# Shaping a minibinder against 6-carboxy-5,6,7,8-tetrahydropterin synthase

The target is 6-carboxy-5,6,7,8-tetrahydropterin synthase from Gammaproteobacteria. Its site combines helices and loops, with aromatic and aliphatic side chains alongside charged ones. Every structure and outcome here comes from computation, with no affinity measured.

Target sequence: MLDNNTFMIKVTIKHAFQAAVSLRNYDGPCAQLHGHTYKVSATFSAIKTTNDMVIDFYEAKKWIEETVKPLDYSHINTVKPFDRINPTSENICYWIYQTLQEKIPNSIAIQSVTLAENDTCHVTYEPDAKNQ

Starting binder, 87 residues: GKREVLEEMLEEVQKLVERPDISGEEFGDELAEIVDKQMEKGLLSFETVFEIVRALDEVVDHKKDKESAKKYGEKIIELLEKLLEKQ

Predicted complex (target, then binder):
């Protein structure tokens, strides 16, 4: 009998996109139309049950690219659901998680999604395990 | 609280789905107003808001086809019932 040692692995993929936003119901400078180079970092996990690759970097990068494609080079306020939901970085981050969740295989979980609007400010969504 | 908002939304959507002689566009517009009114109360979690808005967007995307718009509207009823069970 071959021993199958199993353990959880985590893979982090980073991607950047450019977009403009304005915040609704807000009196600060972000209420005016302004731009960011957003940086997305998604950490995926899976149980490694074979000696083969369980999370393919190339596929994972495509999942993220396809997820953010509607936001890239856009005015996010005009992109559903942000024509109704305020496009805060918190809400955009959650939307990226939700949309990404639809694209990944059932054997892979999202541990976290981080969205940085600049070099110093970022937001991270960590899903509750029961929501996956 | 959150439960009351979901219950009111469910009741309003059920009444809307049951209306005869409504166009798909009018159905979509009325549904969006119901959702907006309840969301303005600020009592729903952002996760719940995203689920509801996503379902609403399906109705809006199909509002030129009355049968499809109503079919997606009935899925909103199912979503609301499921959310209320989790309360």
């Amino acid at each position: 009998m071959l021993d199958n040692n199993t353990f959880m692995i985590k893979v982090t993929i980073k991607h950047a996109f450019q977009a403009a936003v304005s915040l609704r119901n807000y009196d600060g400078p972000c209420a005016q139309l302004h731009g960011h180079t957003y940086k997305v970092s998604a950490t995926f996990s899976a149980i490694k049950t074979t000696n083969d690759m369980v999370i393919d970097f190339y596929e994972a990068k495509k999942w993220i690219e396809e997820t953010v494609k509607p936001l890239d080079y856009s005015h996010i306020n005009t992109v559903k659901p942000f024509d109704r939901i305020n496009p805060t970085s918190e809400n955009i981050c959650y939307w990226i998680y939700q949309t990404l969740q639809e694209k990944i295989p059932n054997s892979i979980a999202i541990q976290s999604v981080t969205l940085a609007e600049n070099d110093t400010c970022h937001v991270t969504y960590e899903p509750d395990a029961k929501n996956q | 609280g959150k439960r009351e908002v979901l219950e009111e939304m469910l009741e309003e959507v059920q009444k809307l789905v049951e209306r005869p002689d409504i166009s798909g566009e009018e159905f979509g517009d009325e549904l969006a107003e119901i959702v907006d009114k309840q969301m303005e109360k600020g009592l729903l979690s952002f996760e719940t808001v995203f689920e509801i808005v996503r379902a609403l967007d399906e109705v809006v995307d199909h509002k030129k086809d009355k049968e499809s718009a109503k079919k997606y509207g009935e899925k909103i009823i199912e979503l609301l019932e499921k959310l209320l069970e989790k309360q």

The binder initially engages through helix 3, with help from helix 2. It meets target loop residues K80, P81 and I85, helical residues R84, N91, Y94, W95 and E102, and also Y125. Each variant is compared with the reference, the best design so far. Residues belong to the binder unless assigned to the target.

## F46P + E47K + F50W + D61P

F46 and E47 contact target Y94 and Y125. F50 rests among target P81, I85, N91, Y94 and W95, and D61 forms a salt bridge with target K80. The replacements are predicted to compromise affinity severely. No reliable complex emerges. Proline lacks the backbone hydrogen a helix needs, so two prolines are plausible culprits, though the charge reversal and larger ring may contribute.

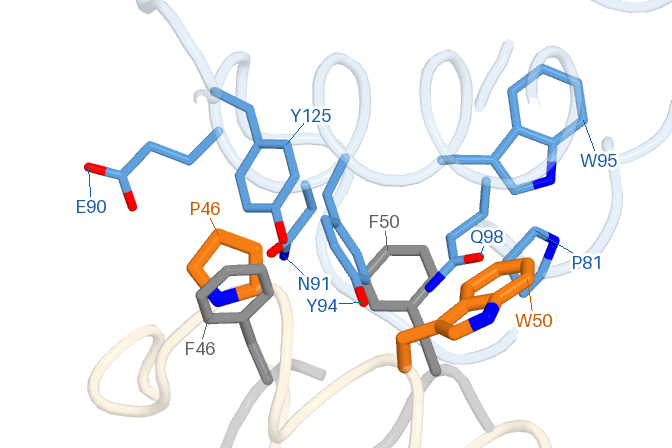
F50W and F46P near target Y94, W95 and Y125, with old side chains gray, new ones orange and target residues blue. Each close-up shows one of several predicted models, with close polar atoms joined by dashes; the description keeps to bonds found in a majority of the models.

## E47M + R54M + L56M

E47 hydrogen-bonds to target Y125, R54 pairs with target E102, and L56 lies against target R84. This form is predicted to perform far worse than the reference. Its placement is uncertain. Methionine can reproduce neither polar interaction, which may explain the loss.

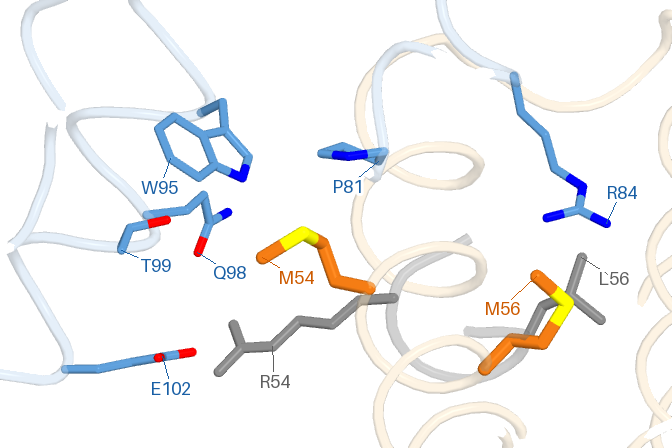
R54M and L56M near target R84 and E102.

## D36P + L56I

D36 in helix 2 forms a salt bridge with target R84, which L56 also contacts. In predicted binding, the advantage goes overwhelmingly to the reference. The variant has no dependable docking. Proline removes the charge and may distort the helix, while isoleucine branches closer to the backbone than leucine.

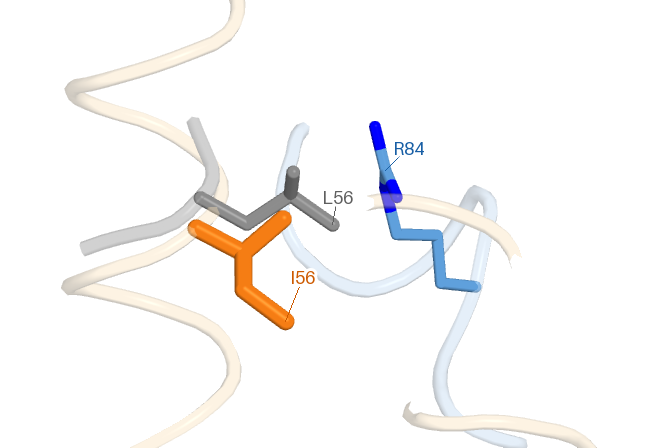
L56I beside target R84.

## V49R + D57Y

V49 touches target I85. D57 lies against target K80, close to the like charge of target D83. I read this pair as a non-event for predicted binding, so the reference stays.

Y57 spreads over target K80, P81 and R84 and hydrogen-bonds to D83, while R49 only grazes target I85 and N91. F46 gains target E90 and N91, but M39 loses target R84. Gains and losses may cancel.

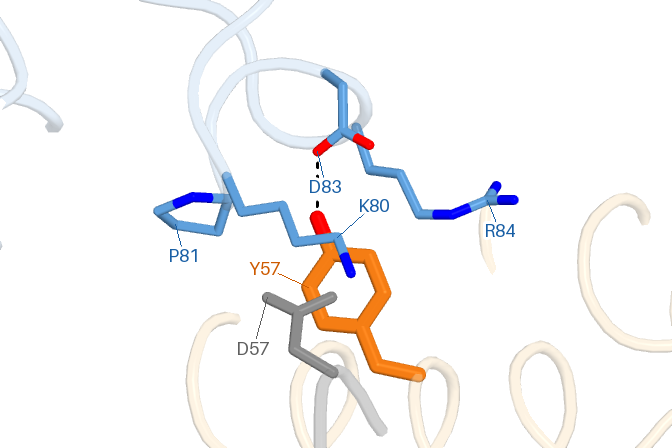
D57Y among target K80, P81, D83 and R84.

## F46R + E47M + F50Y

All three original residues touch target Y94, and F50 also reaches target W95. These replacements yield a much looser binder in the prediction. No trustworthy arrangement is found. Adding a charge and a hydroxyl to this largely nonpolar contact may be costly, as may losing the E47 hydrogen bond.

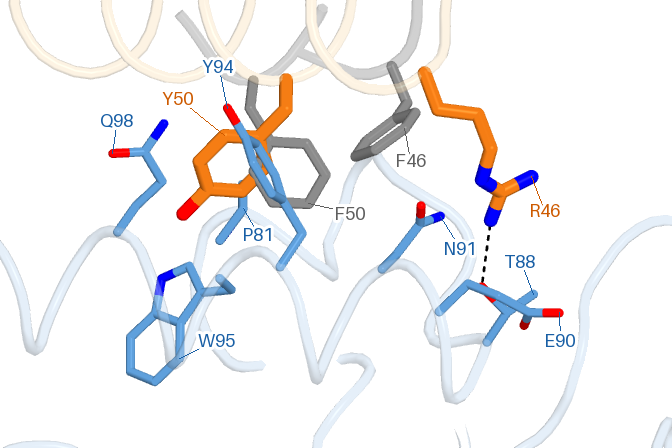
F50Y and F46R near target N91, Y94 and W95.

## A32V + E51I + R54Y

A32 in helix 2 brushes target R84, E51 has no lasting contact, and R54 pairs with target E102. The combination is predicted to compromise affinity. The complex cannot be modelled confidently. As with R54M, a salt bridge partner disappears, but again other replacements accompany it.

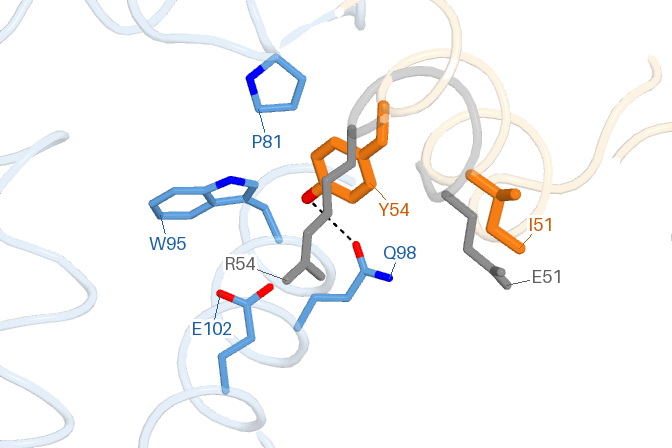
R54Y and E51I near target W95, Q98 and E102.

## A32V + E47K + D61A

A32 skims target R84, E47 meets target Y94 and Y125, and D61 pairs with target K80. Against the target, this form is expected to perform far worse than the reference. Its position is unresolved. Removing two acids could weaken the polar contacts, and valine may crowd position 32.

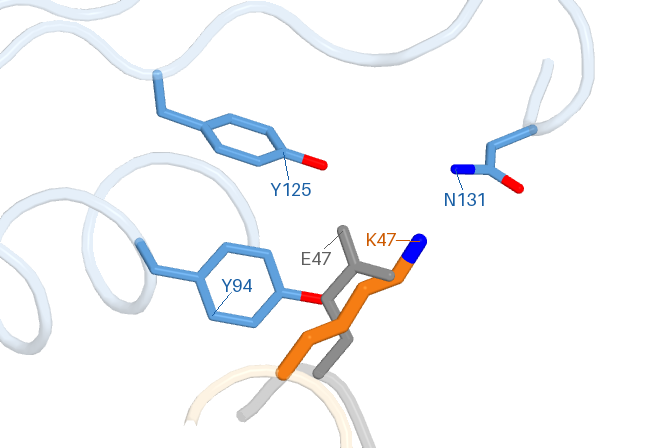
E47K near target Y94 and Y125.

## E47M + R54N + D61R

The original side chains make polar contacts with target Y125, E102 and K80, respectively. The computed binding comparison strongly favors the reference. No convincing complex forms. All three interactions are put at risk, and arginine at 61 could be repelled by target K80.

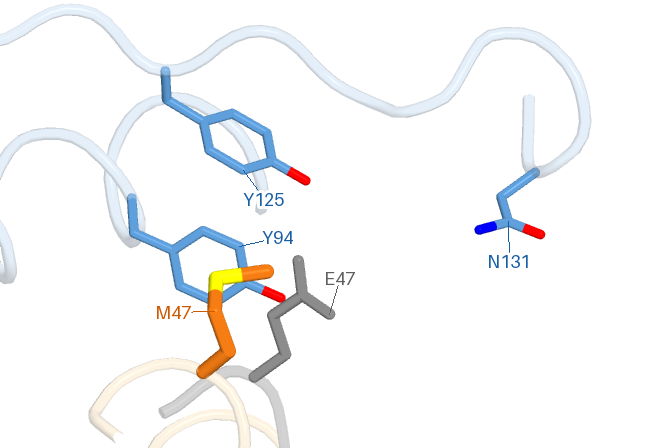
E47M near target Y94 and Y125.

## F46M + V49R + V60E + G73A

F46 contacts target Y94 and Y125, V49 touches target I85, and V60 grazes target K80. G73 in helix 4 has no steady partner. As I see it, this set is a gain for predicted binding, and it becomes the reference.

E60 forms a new salt bridge with target R84. M46 keeps target Y94, R49 lightly touches target I85 and N91, and M39 loses target R84. The bridge is an attractive explanation, although A73, still without target contact, could help by stabilizing its helix.

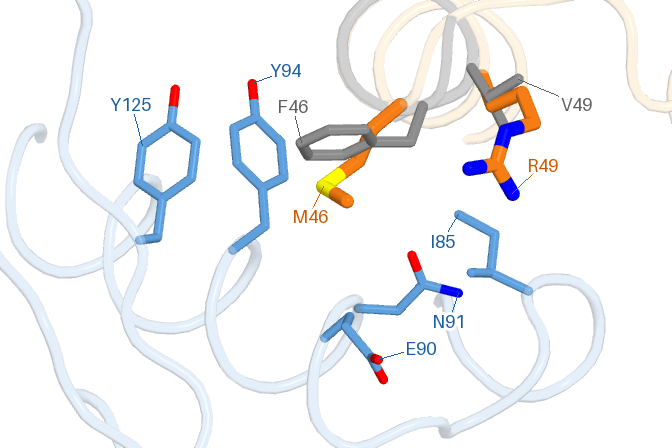
F46M and V49R near target I85, N91, Y94 and Y125.

## F50V + D61Y

F50 now contacts target P81, F82, I85, N91, Y94 and W95, while D61 pairs with target K80. Applied to this binder, the pair yields far looser predicted binding. No binding geometry is well supported. Valine is probably too small to span the phenylalanine's contacts, and tyrosine cannot preserve the salt bridge.

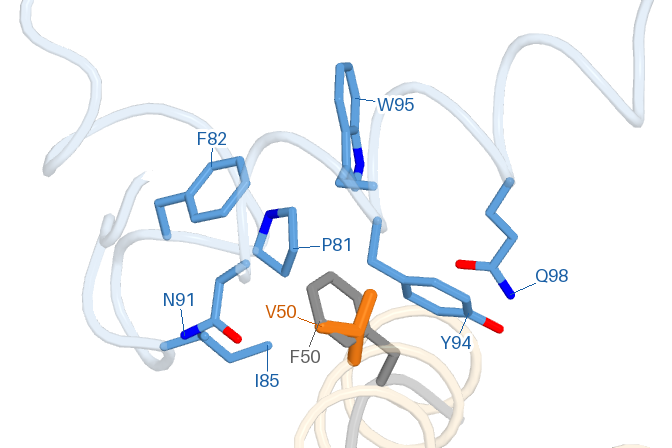
F50V among target P81, F82, I85, Y94 and W95.

## M39S + V53P + R54L

M39 currently lacks a stable contact. V53 sits against target P81, R84 and I85, and R54 pairs with target E102. These replacements sharply compromise predicted affinity. The docking becomes uncertain. A proline in the middle of the main binding helix could disturb its shape, while leucine removes the charge at 54.

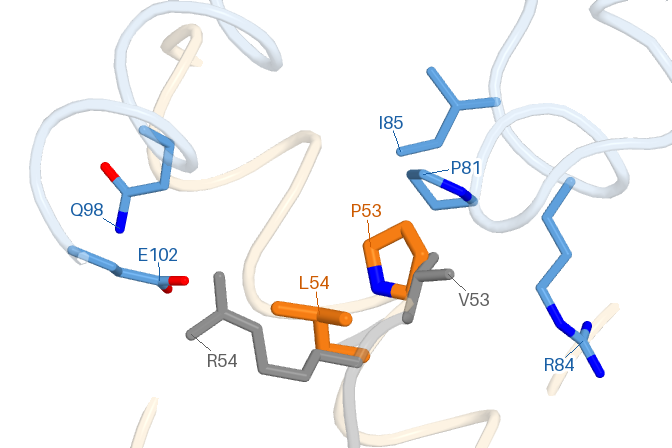
V53P and R54L near target R84, I85 and E102.

## R49Q + F50E

R49 brushes target I85 and N91, next to F50 in its largely hydrophobic pocket. This form is modelled as performing far worse than the reference. It finds no reliable placement. Burying glutamate would sacrifice both hydration and the ring's contacts, making it the likelier cause.

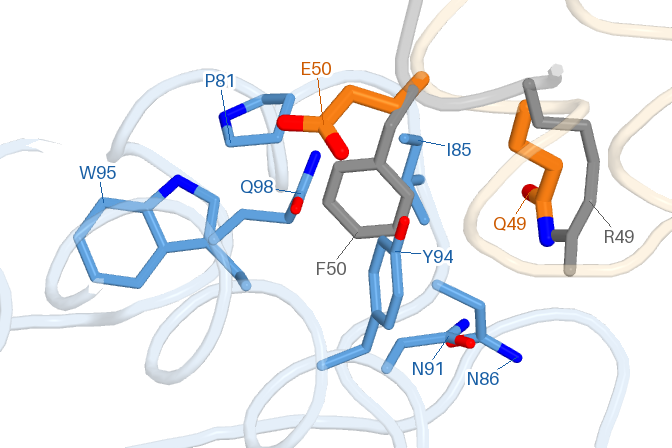
F50E and R49Q near target I85, N91, Y94 and W95.

## F50R + V53L

F50 and V53 share contacts with target P81 and I85. For predicted binding, the reference holds a large advantage. The variant's orientation is unsettled. Arginine brings a charge to the pocket, and leucine may be too large for the neighboring space.

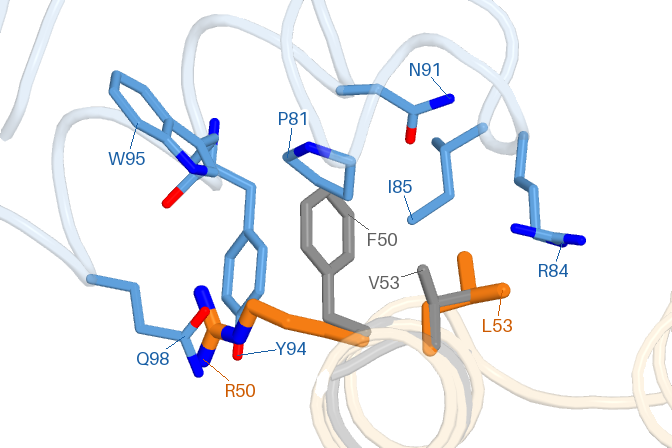
F50R and V53L near target P81, I85 and W95, with the variant laid onto the earlier design's pose.

## P20E + A32G

P20 lies in a loop without steady target contact, and A32 barely reaches target R84. I take this pair as a gain for predicted binding, and both replacements carry forward. E20 still has no partner, and G32 only skims target R84, so the contacts do not explain the improvement.

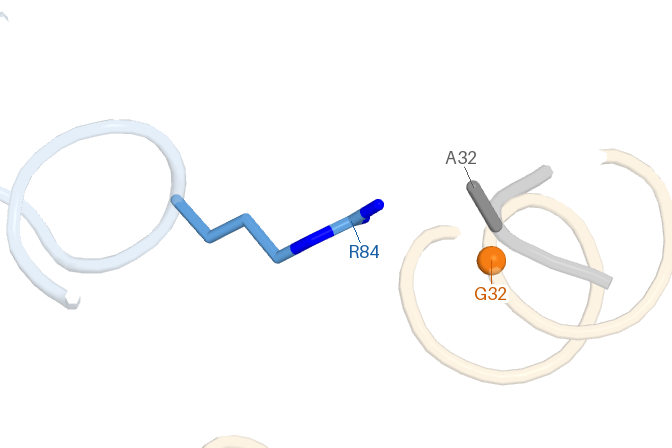
A32G beside target R84.

## R49V + R54E + E60V + A73G

R49 grazes target I85 and N91, R54 pairs with target E102, E60 pairs with target R84, and A73 has no target contact. Restoring three starting residues while reversing the charge at 54 yields a looser binder in the model.

V49 rests on target I85, but E54, V60 and G73 have no lasting partners. Losing both salt bridges probably contributes, though their separate costs are unknown.

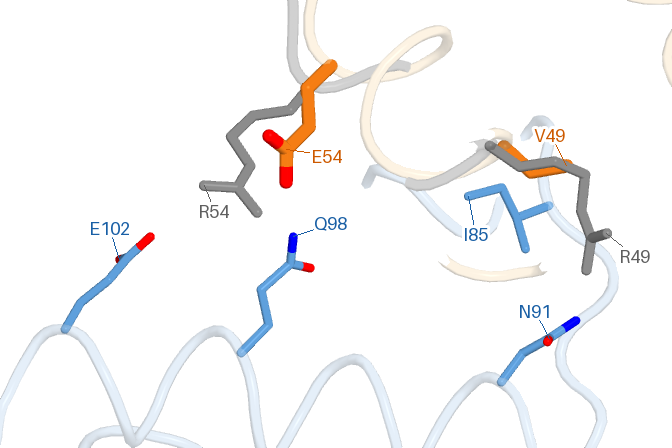
R49V and R54E near target I85, N91 and E102.

## K2E + M39L + D57Y

Neither K2 in helix 1 nor M39 holds a target contact, and D57 only brushes target K80 and P81. The combination is predicted to boost affinity and becomes the reference.

L39 settles against target R84. Y57 covers target K80 and P81 and hydrogen-bonds to D83. M46 gains target E90, V53 loses target P81, and E2 makes no contact. Tyrosine seems suited to this loop edge, but D57Y earlier gave a tie alongside V49R, so its companions or the changed background may matter.

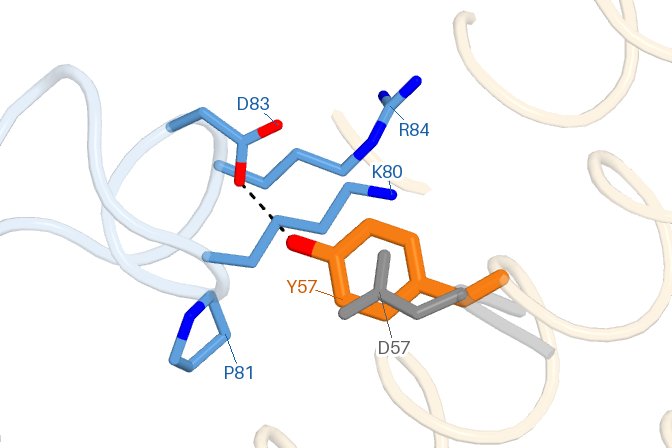
D57Y beside target K80, P81 and D83.

## L39N + L56V + Y57R + E60L

L39, L56 and E60 surround target R84, while Y57 contacts target K80, P81 and D83. This form is expected to perform far worse than the reference.

N39 and V56 lose their contacts, and L60 merely grazes target R84. M46 trades target E90 for Y125. R57 bridges to target D83 and touches K80, but sits near the positive charges of target K80 and R84. That bridge apparently cannot offset the repulsion and the loss of support around target R84.

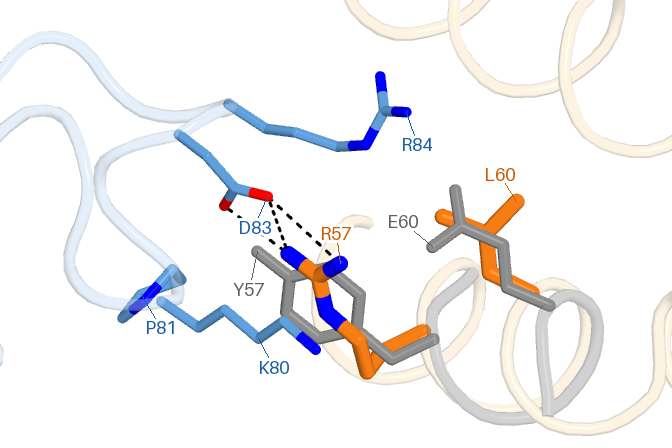
Y57R and E60L near target K80, D83 and R84.

## K15E + R49Q + E81K

K15 in helix 1 and E81 in helix 4 lack steady contacts. R49 now rests on target I85 and hydrogen-bonds to N91. Predicted binding is a tie, and the reference stays.

Q49 preserves both interactions, suggesting that a positive charge is unnecessary here and that F50E drove the earlier R49Q + F50E loss. E15 and K81 make no contacts. M46 and E47 regain target Y125, and F50 regains target F82, without a net benefit.

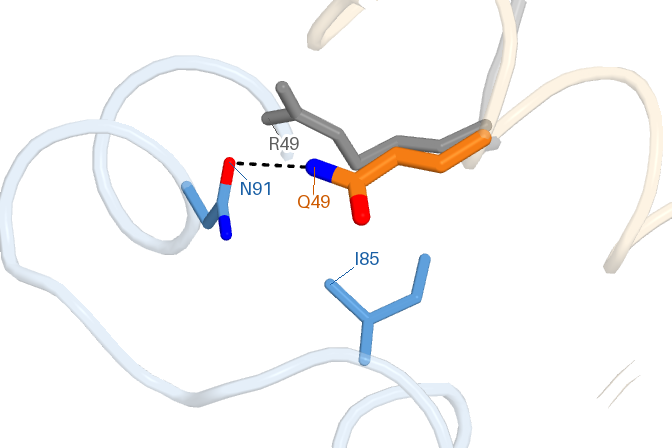
R49Q beside target I85 and N91.

## D36S + E47A + R49H + F50Y

D36 pairs with target R84, E47 touches target Y94, R49 meets target I85 and N91, and F50 occupies its pocket. To my eye, this set is a large loss for predicted binding. No credible complex results. Shorter side chains at 36 and 47 may forfeit contacts, and the pocket may resist a hydroxyl, but no replacement is isolated.

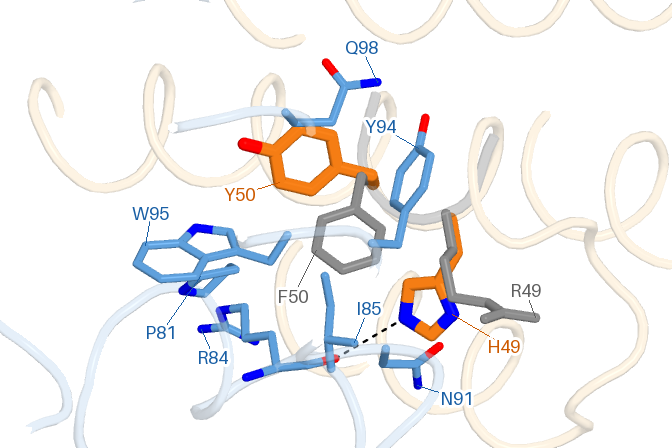
F50Y and R49H near target I85, N91, Y94 and W95.

## What the target wants

The best design comes from the K2E + M39L + D57Y variant and retains F46M + V49R + V60E + G73A and P20E + A32G. Its modelled interface is confident, and its predicted binding is far better than the start's.

Final binder: GEREVLEEMLEEVQKLVEREDISGEEFGDELGEIVDKQLEKGLLSMETRFEIVRALYEVEDHKKDKESAKKYAEKIIELLEKLLEKQ

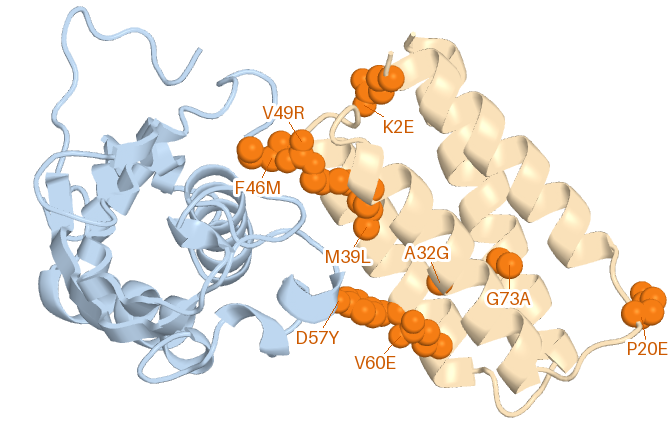
The whole final complex, with the target pale blue, the binder pale orange and side chains that differ from the start as orange spheres.

The predictions favor phenylalanine at 50 against target P81, I85, N91, Y94 and W95, with compact V53 beside it. Every variant replacing F50 fares far worse, although each carries other changes. Nearby, M46 and E47 contact target Y94, and position 49 accepts arginine or glutamine, both long enough to cross target I85 and hydrogen-bond to N91.

Around target R84, the models favor acids at 36 and 60 to meet its charge, and leucines at 39 and 56 to lie along its side chain. They also favor arginine at 54 for target E102, and tyrosine at 57, offering a ring to target K80 and P81 and a hydroxyl to D83.

The predictions argue against prolines in the binding helices, charged or small residues at 50, replacing E47 or R54, and stripping away the partners of target R84. Because replacements always come in groups, these preferences are better supported as a pattern than as rules for single residues.